Q: What chemical problem does this site on the Vibrio type IV pilin pose?

A: A binder must cover a largely greasy helical surface while accommodating the polar and charged groups among it. Every structure and binding verdict here comes from prediction, not measurement.

Q: These are the sequences.

Target pilin: MRLLSGFSSKEWLLTAVVLGGLTAYAVYHSKQRTSDARTAAIQVIFADMQYHVSILNQNAKAFKQEHGADQCVLTAAGYQEFYNGYPETQSECGEQISFFDNLTITDEMKQTDLVFIENNQYSMVGYGNDESPEALMAGKCYAYYRMDGKGADGHSFKVDTSRC

Starting minibinder: MSEEEKIKLYKEAEKLARELADELIKQNPEFKFAFNLAKKIFLDRLKAAYEGDASAEEFKAMISFMKSLLKLVKKSKQ

Backbone model:
Amino acid sequence: MRLLSGFSSKEWLLTAVVLGGLTAYAVYHSKQRTSDARTAAIQVIFADMQYHVSILNQNAKAFKQEHGADQCVLTAAGYQEFYNGYPETQSECGEQISFFDNLTITDEMKQTDLVFIENNQYSMVGYGNDESPEALMAGKCYAYYRMDGKGADGHSFKVDTSRC
Amino acid sequence: MSEEEKIKLYKEAEKLARELADELIKQNPEFKFAFNLAKKIFLDRLKAAYEGDASAEEFKAMISFMKSLLKLVKKSKQ
């Protein structure tokens, strides 16, 4: 499937900022490497979430499906369920497609202590306990995409690396 | 821009990204997961730009930026 034409130089800039930021961070922060490495991992995952949601929103706009609930929008991962132009965390437009199926992160890149939790409201990843979104959030080393179908866009992002 | 020039710029950008990630991982092994993920994100975006409408100027700017990052990383090497 062709990617949508018109990806802006902003998306290149975001990629460059991620690389530049990680490079600068590594050059200047050498003494607390384990916590810094976890921080970097969560921040990269969070950037990946934001980037791919932007791409998915552009897909919805390209197909004139950026408004309304329960829209099935064609994406690179297949048809996915959208709310007001943003992906649901779990999709049932024919095949079951997870929000995580859209991300660059894959099972072979997964660390043993990196936890993935997904339900109807959250697609989240972090270092900590896998018992619930609340338990993972209490560890303060996570990122999430939340879709609850409320508010102007129905979705939100959060990242917290304060206790990585 | 000719297809030949676009392929050359794409391959140079790919090589620089891999070299930058390798050097960063070598100097900072605990960041291996983060840098491998960032590399994969960049390479996926690079492929999308190559398959899309990215201009030669965009490729050249990114190449220049990555060369600067690589120089910085190698300069910081003890």

Replaced residues are always the binder's, and the residues they touch are the target's. What do M62L and L69I do?

A: M62 rests on W12 and A16, and L69 on G20 and T23. Predicted affinity is about unchanged. L62 keeps W12 while I69 has no steady partner, so the lost contacts seem dispensable. The starting design remains the current lead.

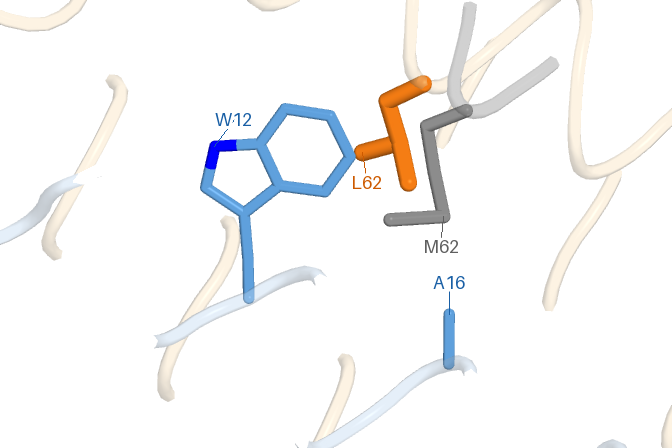
M62L is shown by target W12 and A16, with the old side chain gray, the new one orange and target residues blue. The close-ups each come from a single predicted structure, whose polar contacts are dashed; the text goes by what most predictions agree on, which may be fewer bonds.

Q: What about L37W with E58S?

A: L37 nestles among V44, I45, T104, I105 and M109, while E58 grazes S9 and W12. This mutant is far inferior by the score and has no reliable placement. Tryptophan may be too large for that pocket, though E58S could contribute.

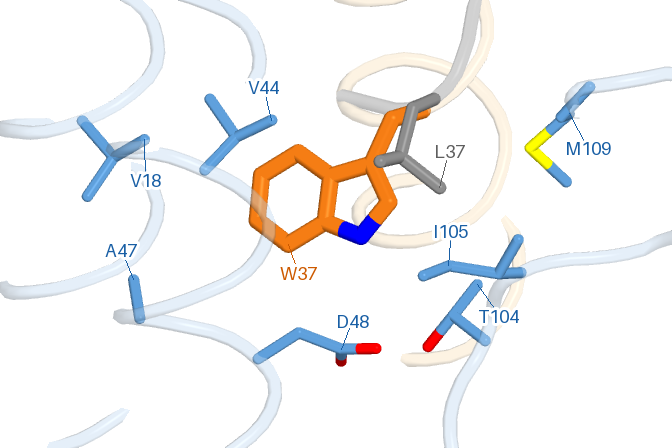
L37W is shown with target V44, T104, I105 and M109.

Q: And F31R with L46E?

A: F31 lies against Y25, D36, A37 and A40, and L46 against W12. A much weaker binder is expected, with no dependable structure. Both replacements put charge on hydrophobic contacts, where shedding water is probably costly.

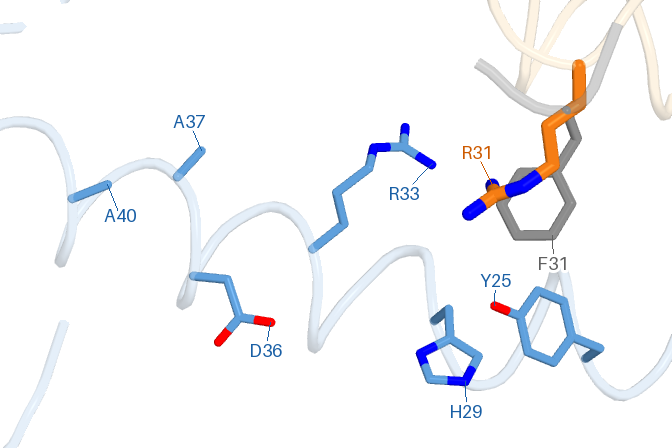
F31R is shown with target Y25, D36, A37 and A40.

Q: How do F31L, A34I and L72I fare?

A: F31 occupies that same patch, A34 meets A40 and A41, and L72 has no regular partner. Predicted affinity falls sharply, and the docking is uncertain. Losing the ring or crowding the close alanine contact could explain it.

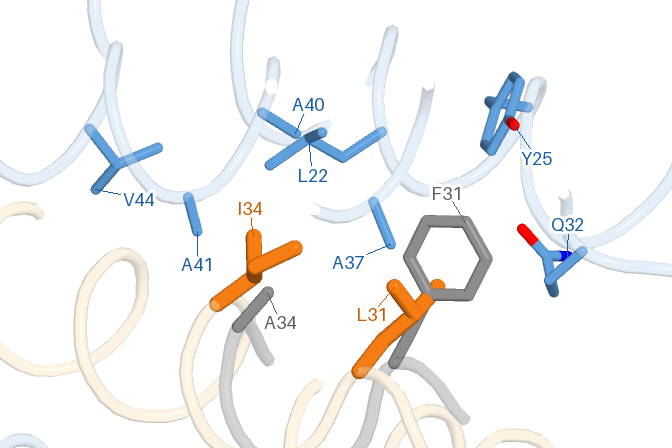
F31L and A34I are shown with target Y25, A37, A40 and A41.

Q: What happens with K40E and L69F?

A: K40 touches T104 and T106, and L69 covers G20 and T23. The score hardly moves. E40 shifts to M109 and F69 just brushes G20, suggesting some tolerance at both positions. Neither is kept.

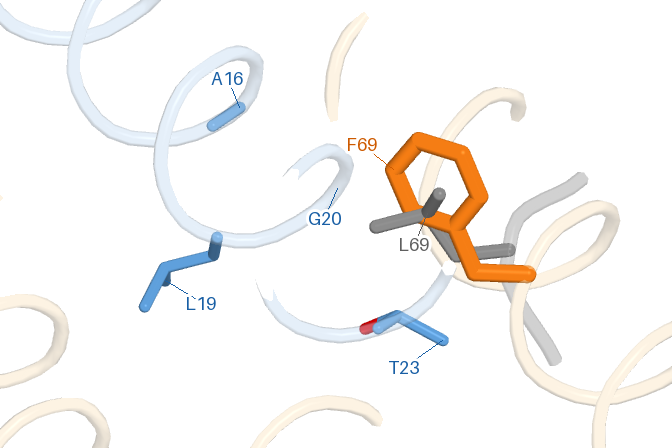
L69F is shown with target G20 and T23.

Q: Take N28D, F33P and S76F.

A: N28 skims A26, F33 contacts A41, M109 and L114, and S76 meets V27. Together they are expected to reduce affinity greatly, and no clear arrangement emerges. Proline removes both an aromatic ring and a backbone NH, making it one plausible cause.

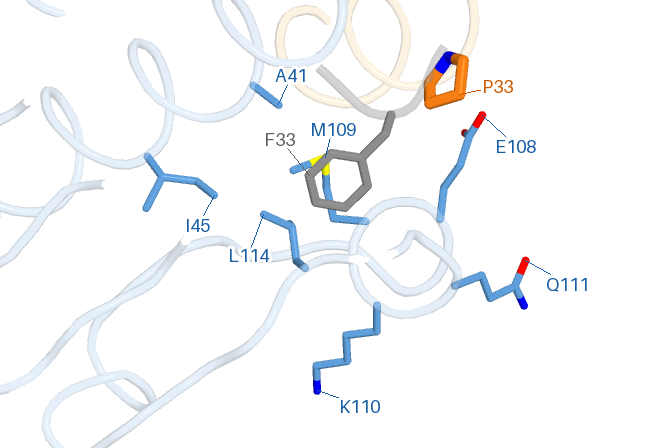
F33P is shown with target A41, M109 and L114.

Q: What of F31Y and F33Y?

A: The two phenylalanines cover the patches around A40 and A41. The mutant is expected to be a weaker binder, and its placement is doubtful. Perhaps one added hydroxyl is buried without a partner.

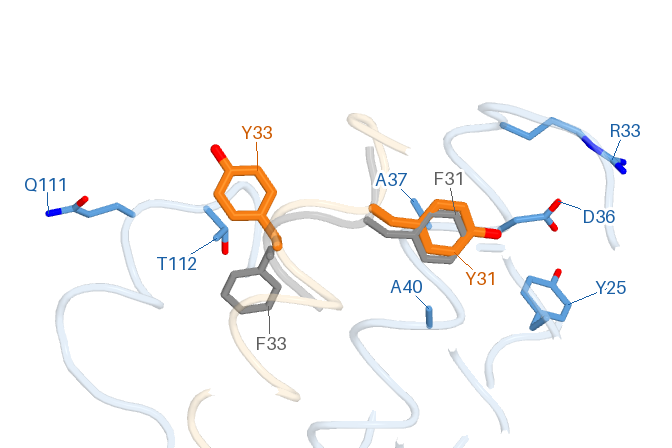
F31Y and F33Y are shown with target Y25, D36, A40 and T112.

Q: And F35K with S76F?

A: F35 leans on L22 and A26, and S76 on V27. By the score this is greatly inferior, without a trustworthy complex. Lysine likely suits that nonpolar patch poorly, but S76F appears in two large losses and may share the blame.

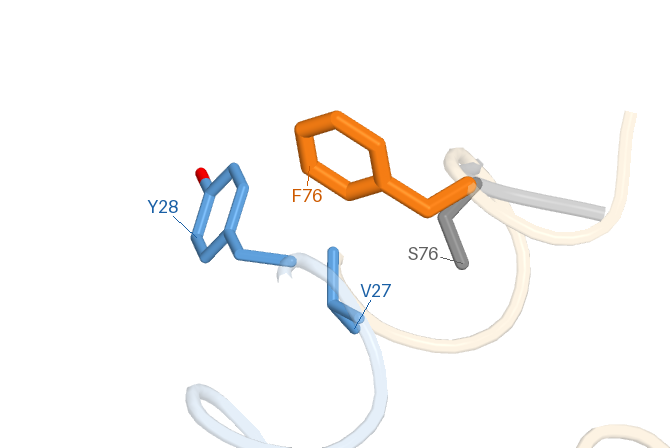
S76F is shown with target V27 and Y28, with the mutant laid onto the earlier design's pose.

Q: What follows from F31A, I41M and F42L?

A: F31 sits by Y25, I41 touches D48 and T104, and F42 touches T15 and L19. Reduced affinity is expected, and the geometry is unresolved. Every mutant replacing F31 has lost ground, which hints that its ring matters, though it never changes alone.

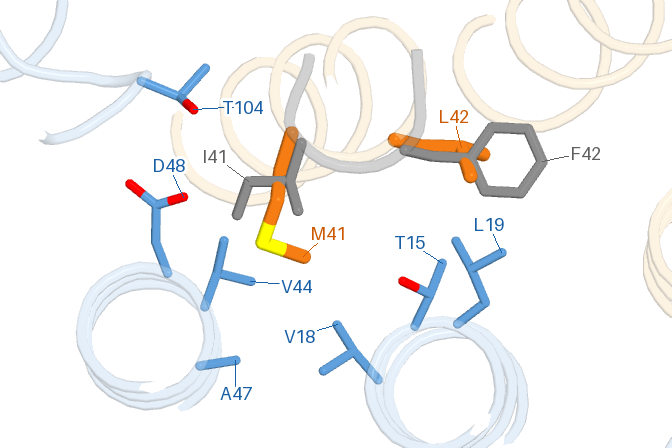
I41M and F42L are shown with target T15, L19, D48 and T104.

Q: How about A48M and M62V?

A: The binder's A48 makes no lasting contact, and M62 rests on W12 and A16. This pair is expected to enhance affinity and becomes the current lead. M48 reaches F7, and V62 adds L13 to its partners. Broader nonpolar coverage may outweigh a lost hydrogen bond from binder R45 to target Y51.

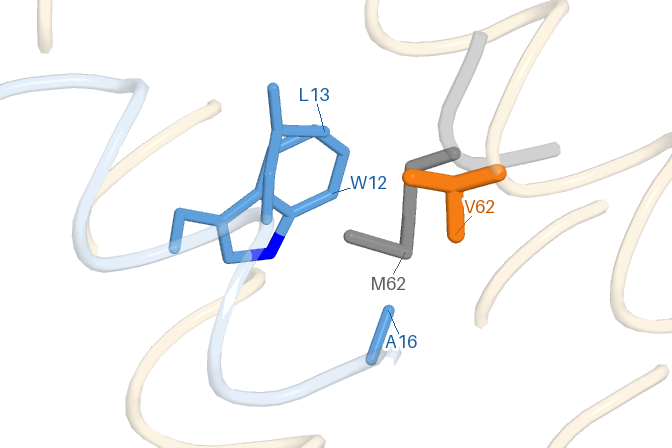
M62V is shown with target W12, L13 and A16.

Q: What do L46I, E58F and F65Y do?

A: L46 touches W12, E58 hydrogen-bonds to S9 and touches L13, and F65 lies over A16 and G20. A stronger binder is expected, so all three join the current lead. I46 keeps W12, F58 settles against F7 and W12, and Y65 hydrogen-bonds to the backbone at A16 and G20. Glycine leaves backbone accessible, so both the hydroxyl and the new aromatic packing plausibly help.

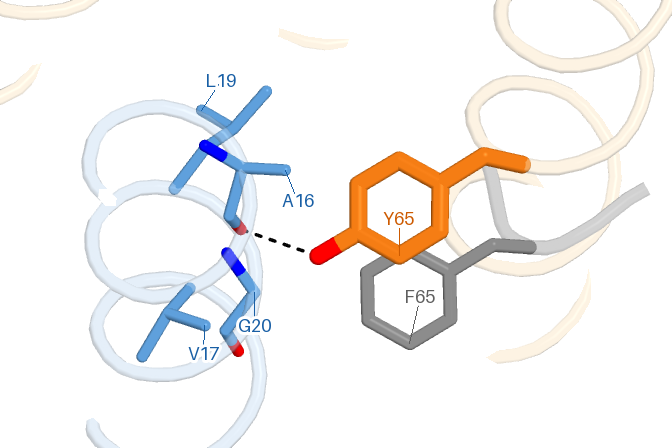
F65Y is shown with target A16 and G20.

Q: And M48A, F58K and Y65F?

A: M48 now contacts Y51, F58 covers F7 and W12, and Y65 holds those backbone bonds. The mutant is far inferior by the score. A48 only grazes S5 and F7, K58 retains just W12, and F65 keeps A16 without hydrogen bonds. This fits a role for the ring and hydroxyl without separating them.

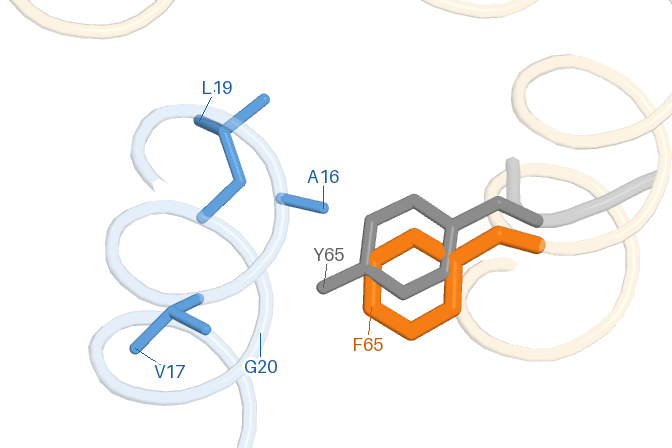
Y65F is shown with target A16 and G20.

Q: What about E30D with L69D?

A: E30 rests against R33, and L69 spans L19, G20 and T23. A steep drop in affinity is expected. D30 scarcely reaches Q32 and A37, and D69 keeps only T23. Since isoleucine and phenylalanine were tolerated at 69, charge beside the greasy helix is a likelier problem than lost packing.

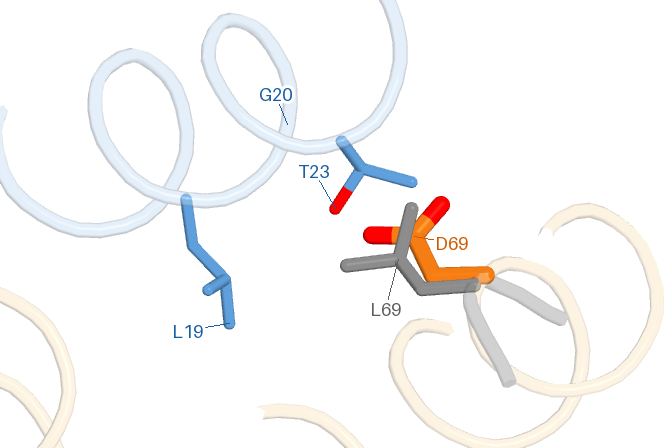
L69D is shown with target L19, G20 and T23.

Q: Consider I41F and I46V.

A: I41 contacts D48, T104 and I105, and I46 contacts W12. This is expected to be a much weaker binder. F41 lies toward T15, V18, A47 and D48, while V46 nearly leaves W12. Binder K40 loses its salt bridge to target E108, and binder D44 its hydrogen bond to target T104, so the ring may pry this region apart.

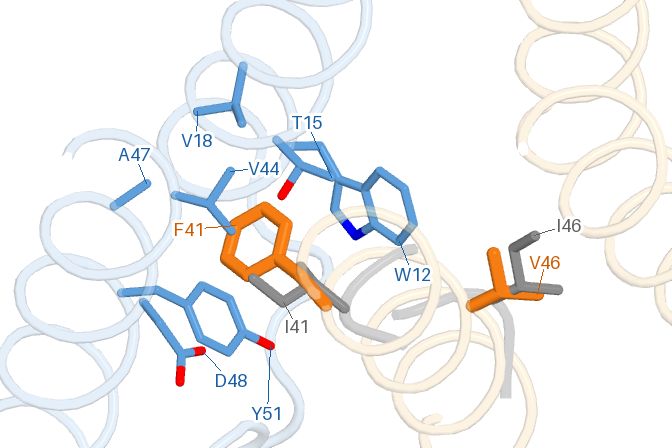
I41F and I46V are shown with target W12, T15, V18, A47 and D48.

Q: And E30N with I41V?

A: E30 touches R33, and I41 sits among D48, T104 and I105. The result is superior by the score and becomes the current lead. N30 hydrogen-bonds to the backbone of Q32, V41 keeps D48 and I105, and binder L37 gains target A41 and V44. The smaller valine may allow closer seating, though the new bond could matter as much.

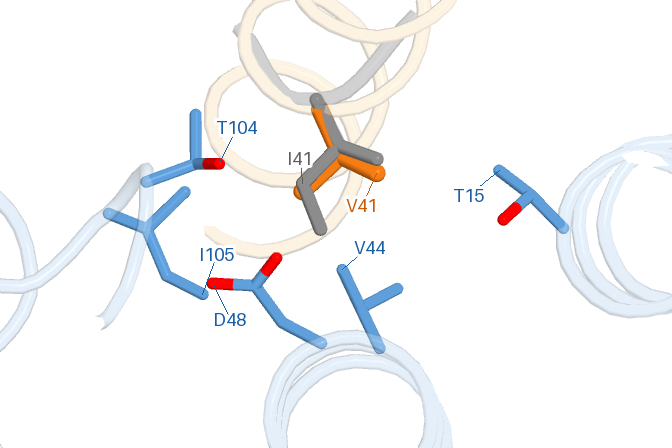
I41V is shown with target D48, T104 and I105.

Q: What happens with F42A, M48A and V73A?

A: F42 spans W12, T15, A16 and L19. M48 brushes S5, G6, F7 and Y51, and V73 brushes T23 and V27. Predicted affinity stays about level, and the current lead stands. Binder A42 keeps only L19, A48 meets F7, and A73 skims V27. The contacts don't explain why losing so much packing costs so little.

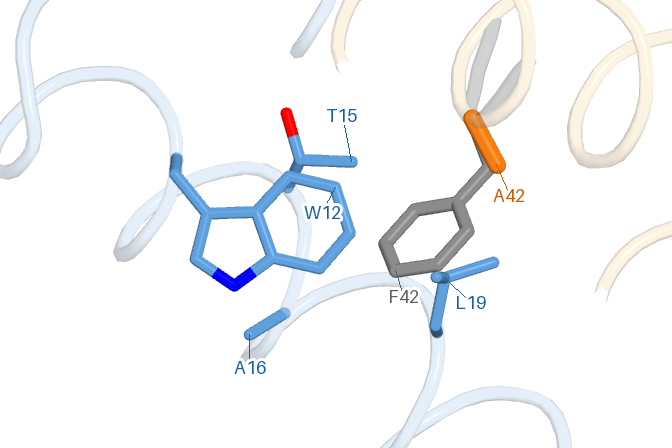
F42A is shown with target W12, T15, A16 and L19.

Q: How do I46G and F58Y fare?

A: I46 now only grazes W12, while F58 covers F7 and W12. They are expected to reduce affinity. G46 still skims W12, but Y58 moves to S9, K10 and L13. Leaving the aromatic pair probably hurts, and glycine may also loosen the binder's helix.

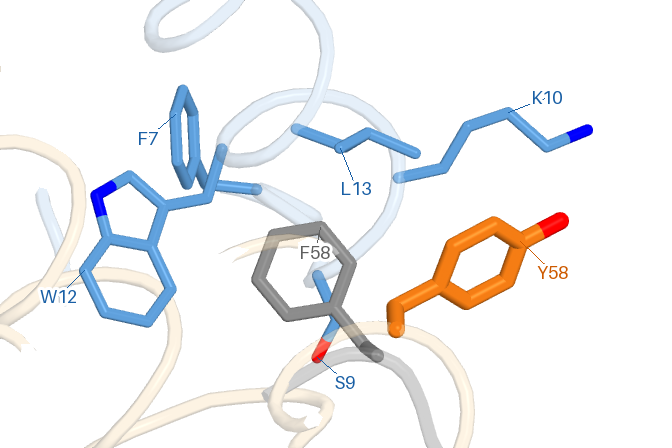
F58Y is shown with target F7, S9, K10, W12 and L13.

Q: And F42W with F58V?

A: F42 lies along W12, T15, A16 and L19, and F58 against F7 and W12. The mutant is markedly inferior by the score. W42 keeps only L19, and V58 has no stable contact. Alanine at 42 gave up the same contacts harmlessly, which points to the missing ring at 58 or to tryptophan's bulk.

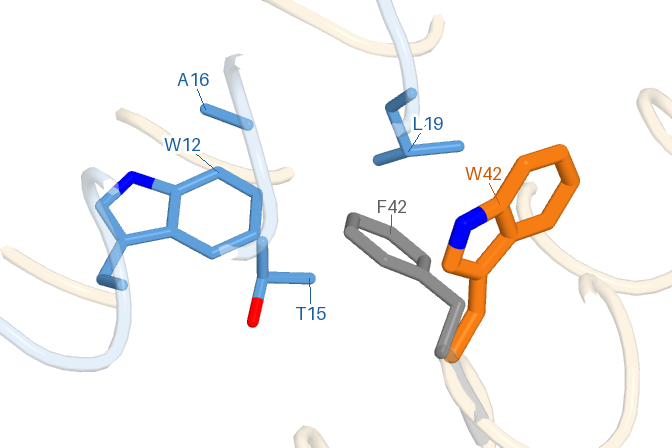
F42W is shown with target W12, T15, A16 and L19.

Q: Which design is best overall?

A: The current lead, carrying E30N, I41V, L46I, A48M, E58F, M62V and F65Y. It is expected to be a far stronger binder than the start, and its interface is confidently modelled.

Final minibinder: MSEEEKIKLYKEAEKLARELADELIKQNPNFKFAFNLAKKVFLDRIKMAYEGDASAEFFKAVISYMKSLLKLVKKSKQ

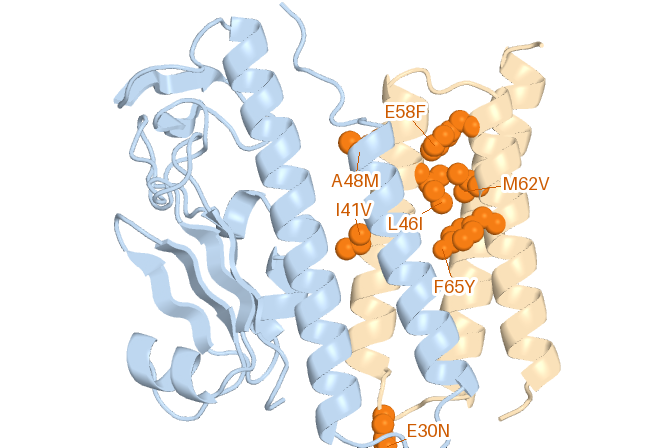
The final complex is shown with the target pale blue, the binder pale orange and side chains that differ from the start as orange spheres.

Q: What does this target want from a binder?

A: The predictions favor nonpolar coverage with a few well-placed polar groups, although grouped replacements leave individual credit uncertain. On the binder, they favor phenylalanines at 31, 33 and 35, a small A34, and L37 against target V44, I45 and I105. They also favor compact valines at 41 and 62, F58 against target F7 and W12, and Y65 and N30 bonding to target backbone. Binder R45 pairs with target D48 in the final model, but is untested.

Binder positions 42 and 48 tolerate alanine, and 69 accepts several hydrophobic side chains. The predictions argue against charge at 31, 35, 46, 58 and 69, bulky rings at 37 and 41, and proline at 33.